# Editing a nanobody against a DUF1488 protein

An arginine projects from a helix of the DUF1488 family protein of Rhizobium setariae, offering a binder both a positive charge and a long aliphatic stem. The target sequence, which may be one domain of the protein, is: MEAHVRRLLNYEQHHTPVGSMVVRFYHSGDQIRCYVRQTLADETGDKIFPGEGLDPEVALRLAANRLQDHPDQPIYIELSEGIQWNPDWVEDTAT

The starting binder is a 120-residue nanobody: EVQLVESGGGLVQAGGSLRLSCAASGFTFSRNSMYWYRQAPGKEREWVAAITRGGNTYYADSVKGRFTISRDNSKNTVYLQMNSLKPEDTAVYYCNVNLFSGGSLGIDYWGQGTQVTVSS

In silico complex, binder last:
């Protein structure tokens, strides 16, 4: 495989498919921290994966790893109140 | 081409220690966070530890306080020091990286793994 770039999409509570991999960005003091979860059907609640207070780059890589058998599935980005996407979180490291 | 080569696995009694190494090539090691995973027979591969380019470390709850991840950028090598080993730590341990490209993630790269067996 020459290259594959996984899609990152915005999480939308009513439009994100069941079973989706979500990285939540939240405030922890003066830092932005992350955790990873998988959405589930309404009856079972969402599954939160191990690893709390993660750096964005770590959380994104852990989420991608959980989807390694499904390279066409996106990661959904959930930004808590006041957080805006920062392109530096996915700055190229392949070179 | 990205290559990851683990070493340092073996058989050890419960309470013992092992140090795993992962030699990396084919990418700019110092710019990338590095990861250890493990997989026991019949179980899903699970994340163990991560270290960022700046040296921040993260651990799964099951290994906190017993395992230490570290890196040596001059040797393009990431390490896992495993102390107070338990039979439940028995698994193949894998080194891992995913490179950011095009504003997102690529594919995961894996080493061949190194077997750790902890006897009671």
């Amino acid at each position: 495989m020459e290259a594959h770039v996984r899609r990152l999409l915005n999480y939308e509570q009513h439009h994100t498919p069941v079973g989706s991999m979500v990285v939540r960005f939240y405030h922890s003091g003066d830092q932005i921290r992350c955790y990873v979860r998988q959405t589930l059907a309404d009856e079972t609640g969402d599954k939160i994966f191990p690893g709390e207070g993660l750096d964005p780059e770590v959380a994104l890589r852990l989420a991608a790893n959980r989807l390694q058998d499904h390279p066409d599935q996106p990661i959904y980005i959930e930004l808590s109140e006041g957080i805006q996407w920062n392109p530096d979180w996915v700055e190229d490291t392949a070179t | 081409e990205v290559q990851l080569v683990e070493s340092g696995g073996g058989l050890v009694q419960a309470g013992g220690s092992l140090r795993l190494s992962c030699a990396a090539s084919g990418f700019t090691f110092s710019r990338n966070s590095m990861y250890w995973y493990r997989q026991a027979p019949g179980k899903e591969r699970e994340w163990v530890a991560a270290i960022t380019r700046g040296g921040n470390t993260y651990y799964a709850d099951s290994v906190k306080g017993r395992f230490t991840i570290s890196r040596d950028n001059s040797k393009n090598t990431v390490y896992l020091q495993m102390n107070s080993l338990k039979p439940e730590d028995t698994a193949v341990y894998y080194c891992n990286v995913n490179l950011f490209s095009g504003g997102s993630l690529g594919i995961d790269y894996w080493g061949q793994g190194t077997q750790v067996t902890v006897s009671s």

Structures and binding outcomes alike are computational predictions, not measurements. Numbering runs sequentially along each chain rather than by an antibody scheme.

The nanobody initially lies across the target helix bearing that arginine, Arg61, while its CDR3 loop reaches toward both ends of the target chain. Each round edits the working design, the best nanobody so far, and is judged against it.

## Round 1: Y35K

The binder's Tyr35, in CDR1, rests against Val58, Arg61 and Leu62 of the target helix. With lysine there, predicted affinity falls sharply and the edit is dropped. No reliable complex emerges, plausibly because a positive charge suits neither the hydrophobic pair nor the neighboring arginine.

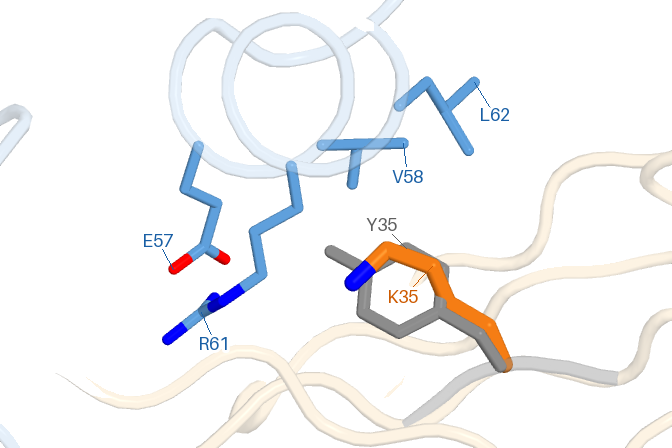
Y35K near target Val58, Arg61 and Leu62, with the old side chain gray, the new one orange and target residues blue. Here and below, any dashes link polar atoms that lie close in one sampled model; the description keeps to bonds found in a majority of the models.

## Round 2: F100L and S104E

In CDR3, Phe100 contacts target Glu57, Arg61 and Trp89 through Glu91, and its backbone hydrogen-bonds to Thr93 and Ala94. The binder's Ser104 bonds to the target's Arg6 backbone and touches Leu8. The pair is computed to be strongly unfavorable and is discarded. The binding mode becomes uncertain, and either the lost ring or the added charge could be responsible.

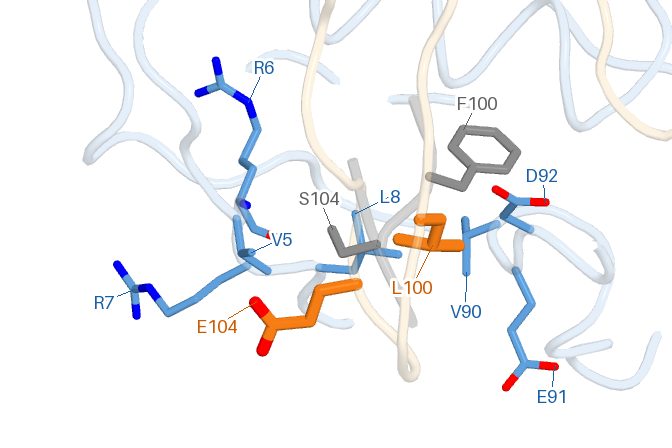
F100L and S104E with target Arg6, Leu8, Val90 and Glu91.

## Round 3: Y35I

Isoleucine replaces the binder's Tyr35, which lies on target Val58, Arg61 and Leu62. Predicted affinity rises, and Y35I enters the working design. Ile35 retains Arg61 and Leu62, while the binder's Ser33 and Arg45 gain hydrogen bonds to target Glu57 and Asn65, respectively. A compact hydrophobic side chain may let its neighbors settle closer without introducing lysine's charge.

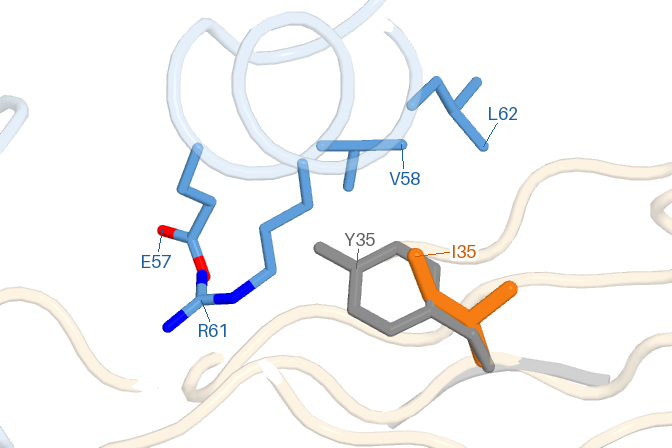
Y35I beside target Glu57, Val58, Arg61 and Leu62.

## Round 4: L105S and I107L

Leu105 of CDR3 sits against target Leu60, Arg61 and Ala64 and pairs its backbone with Arg6; the binder's Ile107 touches target His4. The predicted effect is heavily negative, so neither edit is kept. No dependable pose is found. Removing leucine's hydrophobic surface is the likelier cause, although this round cannot separate the edits.

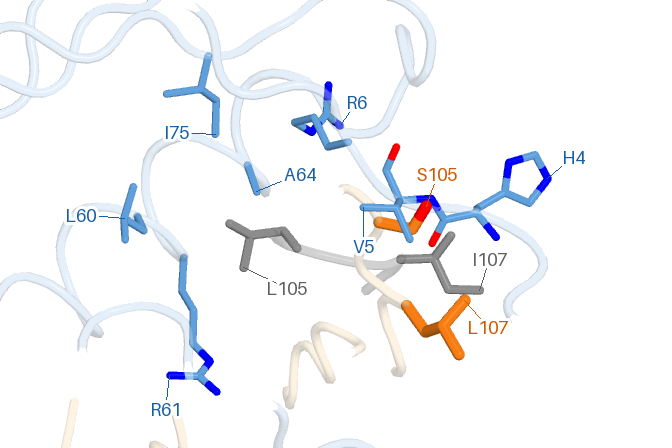
L105S and I107L near target His4, Arg6, Leu60, Arg61 and Ala64.

## Round 5: S101L and S104V

The binder's Ser101 only grazes target Glu2, Val5, Asp92 and Ala94, whereas Ser104 bonds to the Arg6 backbone and touches Leu8. The combination is predicted to be severely damaging and is set aside. Leu101 now meets target Ala94 and Val104 meets Val5, but the serine's hydrogen bond disappears, and the binder's Ser33 and Leu105 lose contacts with Arg61. The new hydrophobic contacts may come at the cost of displacing the loop.

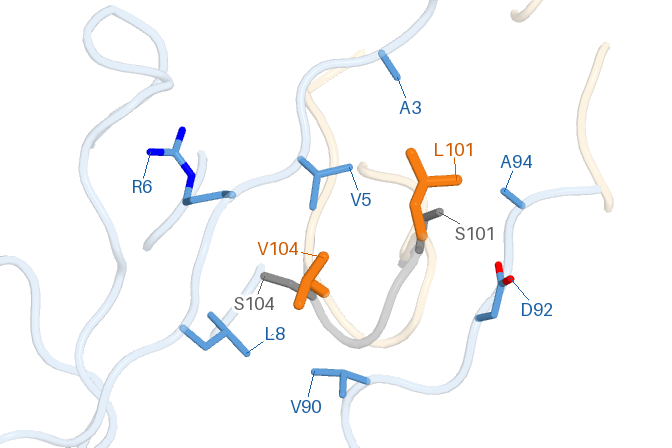
S101L and S104V with target Val5, Arg6, Leu8 and Ala94.

## Round 6: N32Y

Asn32 of CDR1 hydrogen-bonds to target Arg61 and Thr93. Tyrosine brings a steep fall in predicted affinity, leaving the working design unchanged. The variant has no convincing placement, perhaps because the ring is too large for the space between those residues.

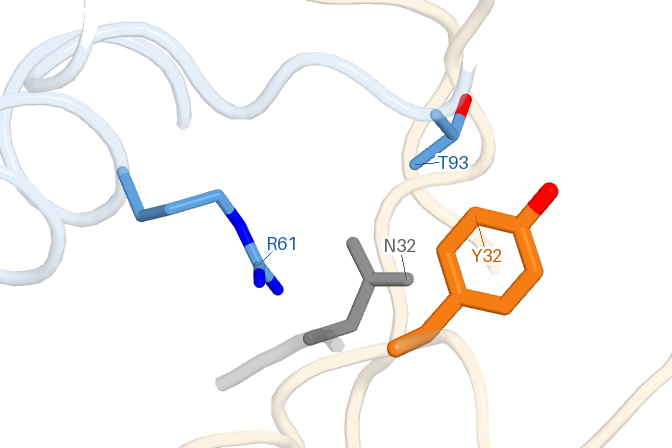
N32Y beside target Arg61 and Thr93.

## Round 7: G102L and S104P

Gly102 of CDR3 brushes target Val5 and Asp92, close to where the binder's Ser104 engages the Arg6 backbone and Leu8. These edits are computed to be highly unfavorable and are not retained. The complex cannot be modelled with confidence. Losing glycine and introducing proline both restrict the backbone, so either could disturb the loop's shape.

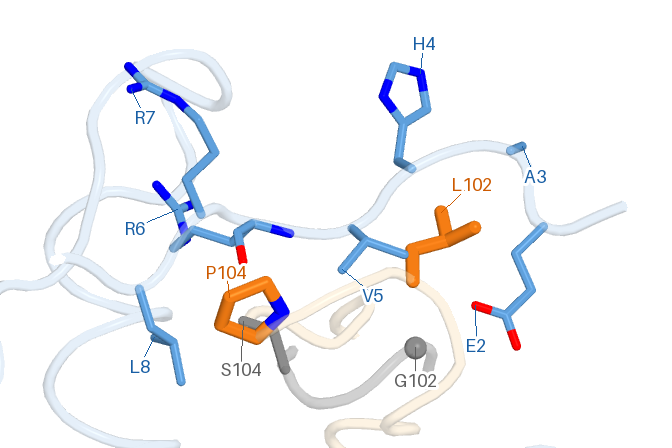
G102L and S104P alongside target Val5, Arg6 and Leu8.

## Round 8: F100G

The binder's Phe100 now contacts target Glu57, Arg61, Val90, Glu91 and Thr93, with backbone bonds to Thr93 and Ala94. Glycine has a large negative predicted effect, and phenylalanine stays. Gly100 keeps only a backbone bond to Thr93, and the binder's Asn32 loses bonds to Arg61 and Thr93. New bonds to Arg61 form elsewhere but apparently cannot compensate, which suggests that filling the space between the target's helix and tail matters.

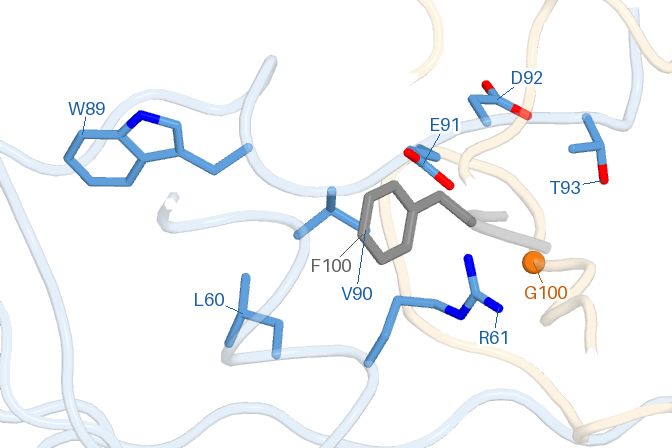
F100G with target Arg61, Val90, Glu91 and Thr93.

## Round 9: Y58N

In CDR2, Tyr58 hydrogen-bonds to target Arg33 and Asp55 and leans on Leu54, Asp55 and Val58. Asparagine is predicted to be advantageous and joins Ile35 in the working design. Asn58 gives up Arg33 but still touches Leu54 and Val58 and bonds to both the side chain and backbone of Asp55. The framework's Trp47 gains contact with target Gly51 and Leu54, so the smaller residue probably permits a closer approach while preserving the polar link.

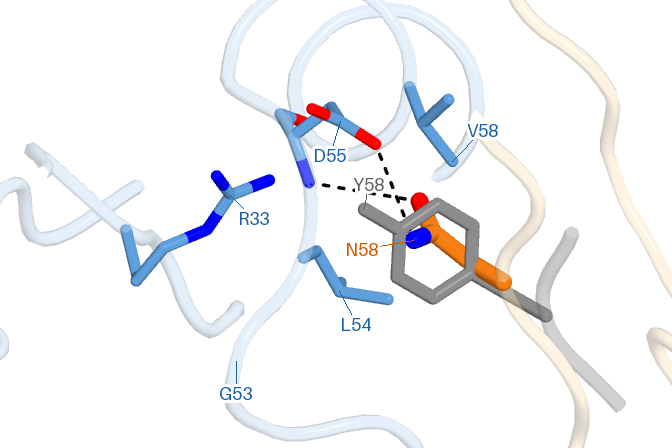
Y58N near target Arg33, Leu54, Asp55 and Val58.

## Round 10: N32L and F100Y

The binder's Asn32 bonds to target Arg61 and Thr93, while Phe100 contacts Glu57, Arg61 and Val90 and bonds through its backbone to Thr93 and Ala94. Predicted affinity is essentially unchanged, and the pair is not adopted. Leu32 lies against target Glu91 and Thr93; Tyr100 shifts to Val5 but holds its backbone bonds to Thr93. The binder's Ser33 gains bonds to Arg61 and Glu91 while losing Glu57. Asn32's hydrogen bonds thus seem replaceable in this combination, pointing to bulk as the difficulty with Tyr32.

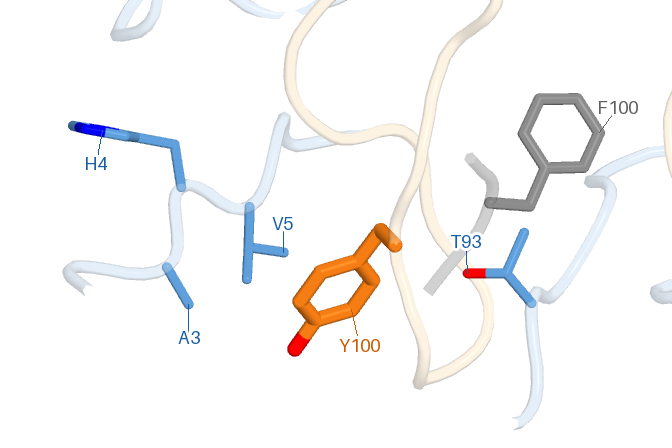
F100Y with target Val5 and Thr93.

## Round 11: N58W

The binder's Asn58, bonded to target Asp55 and touching Leu54 and Val58, becomes tryptophan. Predicted affinity drops greatly, so asparagine remains. No credible pose results. Tyrosine is accommodated here, but the wider indole may crowd the surface and be unable to reproduce the bonds to Asp55.

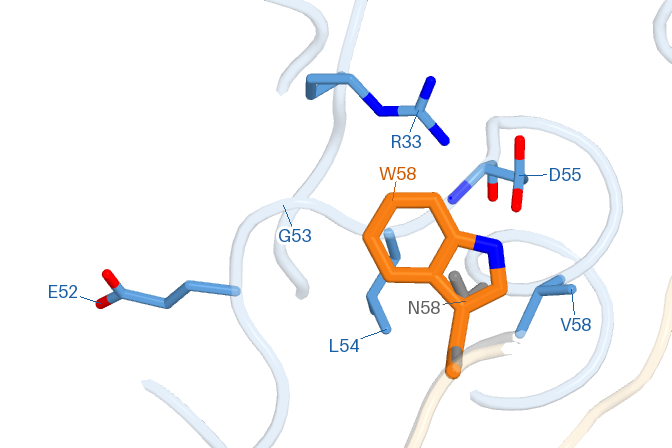
N58W beside target Leu54, Asp55 and Val58.

## Round 12: G106E and D108T

Gly106 of CDR3 scarcely reaches target His4, and the binder's Asp108 rests against target Asn65. The predicted effect is positive, and both edits are carried forward. Glu106 forms a salt bridge with target Arg6 and bonds to His4, including backbone to backbone, whereas Thr108 makes only glancing contact. The binder's Asn96 and Asn98 gain bonds to Asn65, and Ser104 takes over backbone pairing with Arg6 from Leu105. Charge complementarity with the target's N-terminal segment is an attractive explanation, but neither edit is tested alone.

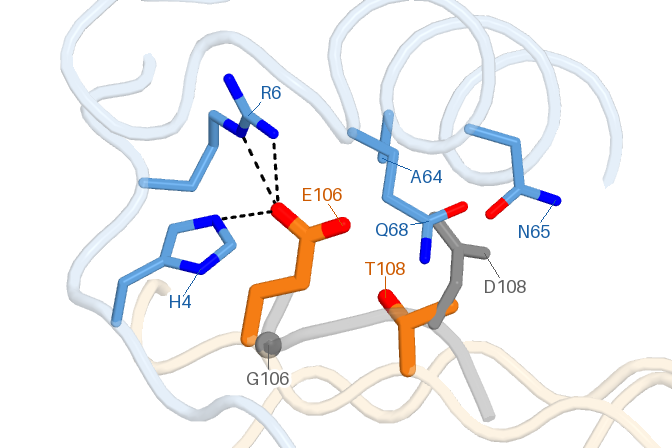
G106E and D108T with target His4, Arg6, Asn65 and Gln68.

## Round 13: N98D and F100K

Asn98 of CDR3 touches target Arg61, bonds to it through the backbone and also bonds to Asn65. The binder's Phe100 now sits among target Arg6, Arg61, Ala64 and Val90. The pair is computed to be unfavorable and is rejected. Asp98 forms a salt bridge with Arg61 but loses Asn65, and Lys100 keeps only Val90 of the ring's partners, adding backbone bonds to Thr93 and Ala94. Lysine may be ill suited to a site flanked by arginines, though aspartate could share the cost.

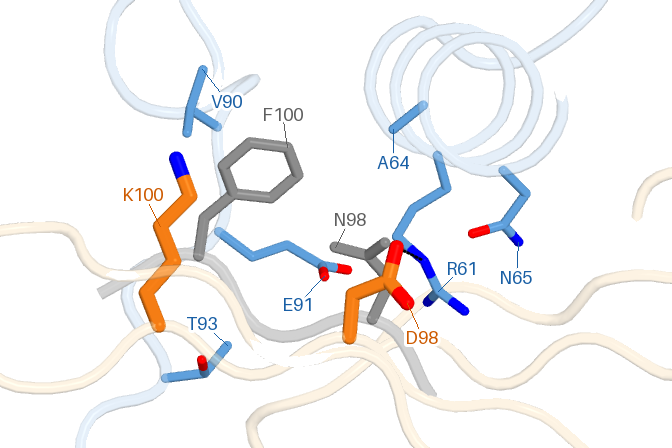
N98D and F100K near target Arg61, Asn65, Val90 and Thr93.

## Round 14: R53Y

Arg53 of CDR2 forms a salt bridge with target Glu91 and a backbone bond to Glu57. Tyrosine is predicted to be tolerated but offers no gain, so arginine stays. Tyr53 merely skims Glu57, while the binder's Trp47 and Leu99 gain contact with target Pro50 and Ala94, respectively. The salt bridge may be worth little, or these gains may offset it.

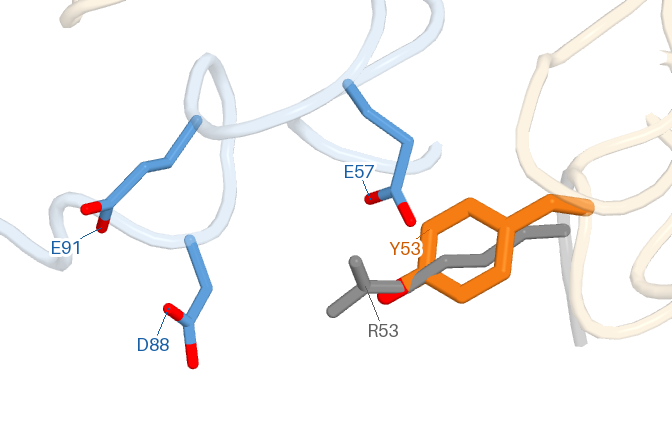
R53Y with target Glu57 and Glu91.

## Round 15: I107L

The binder's Ile107 lies against target Met1 and Ala3. With leucine, predicted affinity holds steady, and the edit is not taken up. Leu107 retains only Ala3, suggesting a loose requirement for shape. This also points to L105S as the main liability in round 4, although the surrounding loop has since changed.

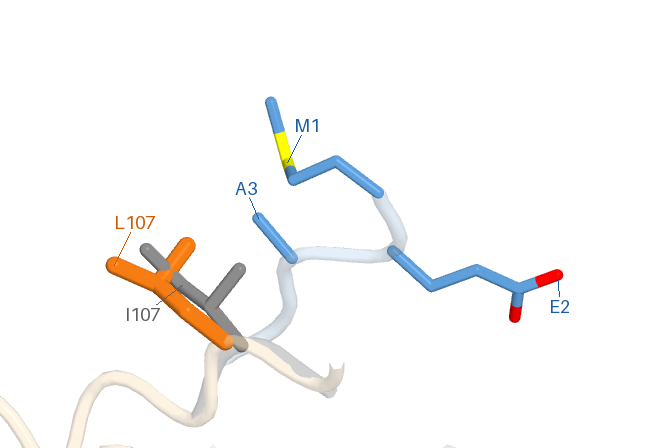
I107L beside target Met1 and Ala3.

## Round 16: R53S and I107E

The binder's Arg53 engages target Glu91 and Glu57, and Ile107 touches Met1 and Ala3. Together the edits are computed to be neutral, and the working design stands. Ser53 preserves the backbone bond to Glu57, while Glu107 finds no stable partner. Both original side chains therefore appear peripheral.

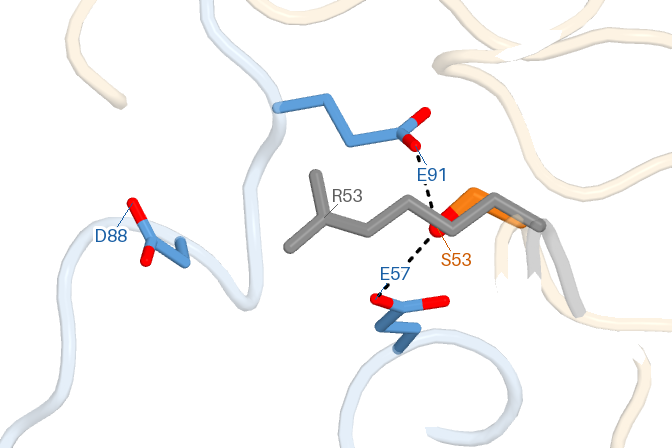
R53S with target Glu57 and Glu91.

## The resulting design

The best design carries Y35I, Y58N, G106E and D108T. It has a confidently modelled interface and far higher predicted affinity than the start. Its sequence is: EVQLVESGGGLVQAGGSLRLSCAASGFTFSRNSMIWYRQAPGKEREWVAAITRGGNTNYADSVKGRFTISRDNSKNTVYLQMNSLKPEDTAVYYCNVNLFSGGSLEITYWGQGTQVTVSS

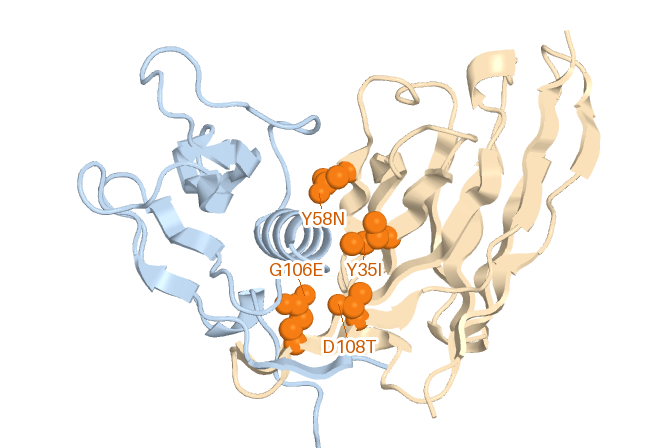
The final complex, with the target pale blue, the binder pale orange and side chains that differ from the start as orange spheres.

## What the target asks of a binder

The predictions favor close coverage of the target helix from Glu57 to Gln68. Binder position 35 does best with compact, hydrophobic isoleucine against Leu62, and position 58 with small, polar asparagine bonding to Asp55 just before the helix. Position 100 favors an aromatic ring, with phenylalanine filling the space by Arg61 and Val90. The binder's Tyr37, Asn96 and Asn98 supply hydrogen bonds to target Asn65, and Trp47 and Trp110 add framework contacts.

Along the target's N-terminal segment, the predictions favor glutamate at binder position 106, facing His4 and Arg6, together with threonine at 108. Leu105 and Ser104 seem worth keeping, although they are only ever changed alongside other edits. Binder positions 53 and 107 are permissive.

The edits to avoid, by these predictions, are lysine at 35, tyrosine at 32, tryptophan at 58 and glycine at 100, with stiffening of the CDR3 tip also suspect. A new salt bridge or hydrophobic contact does not by itself raise predicted affinity; it appears to help only when the surrounding fit survives.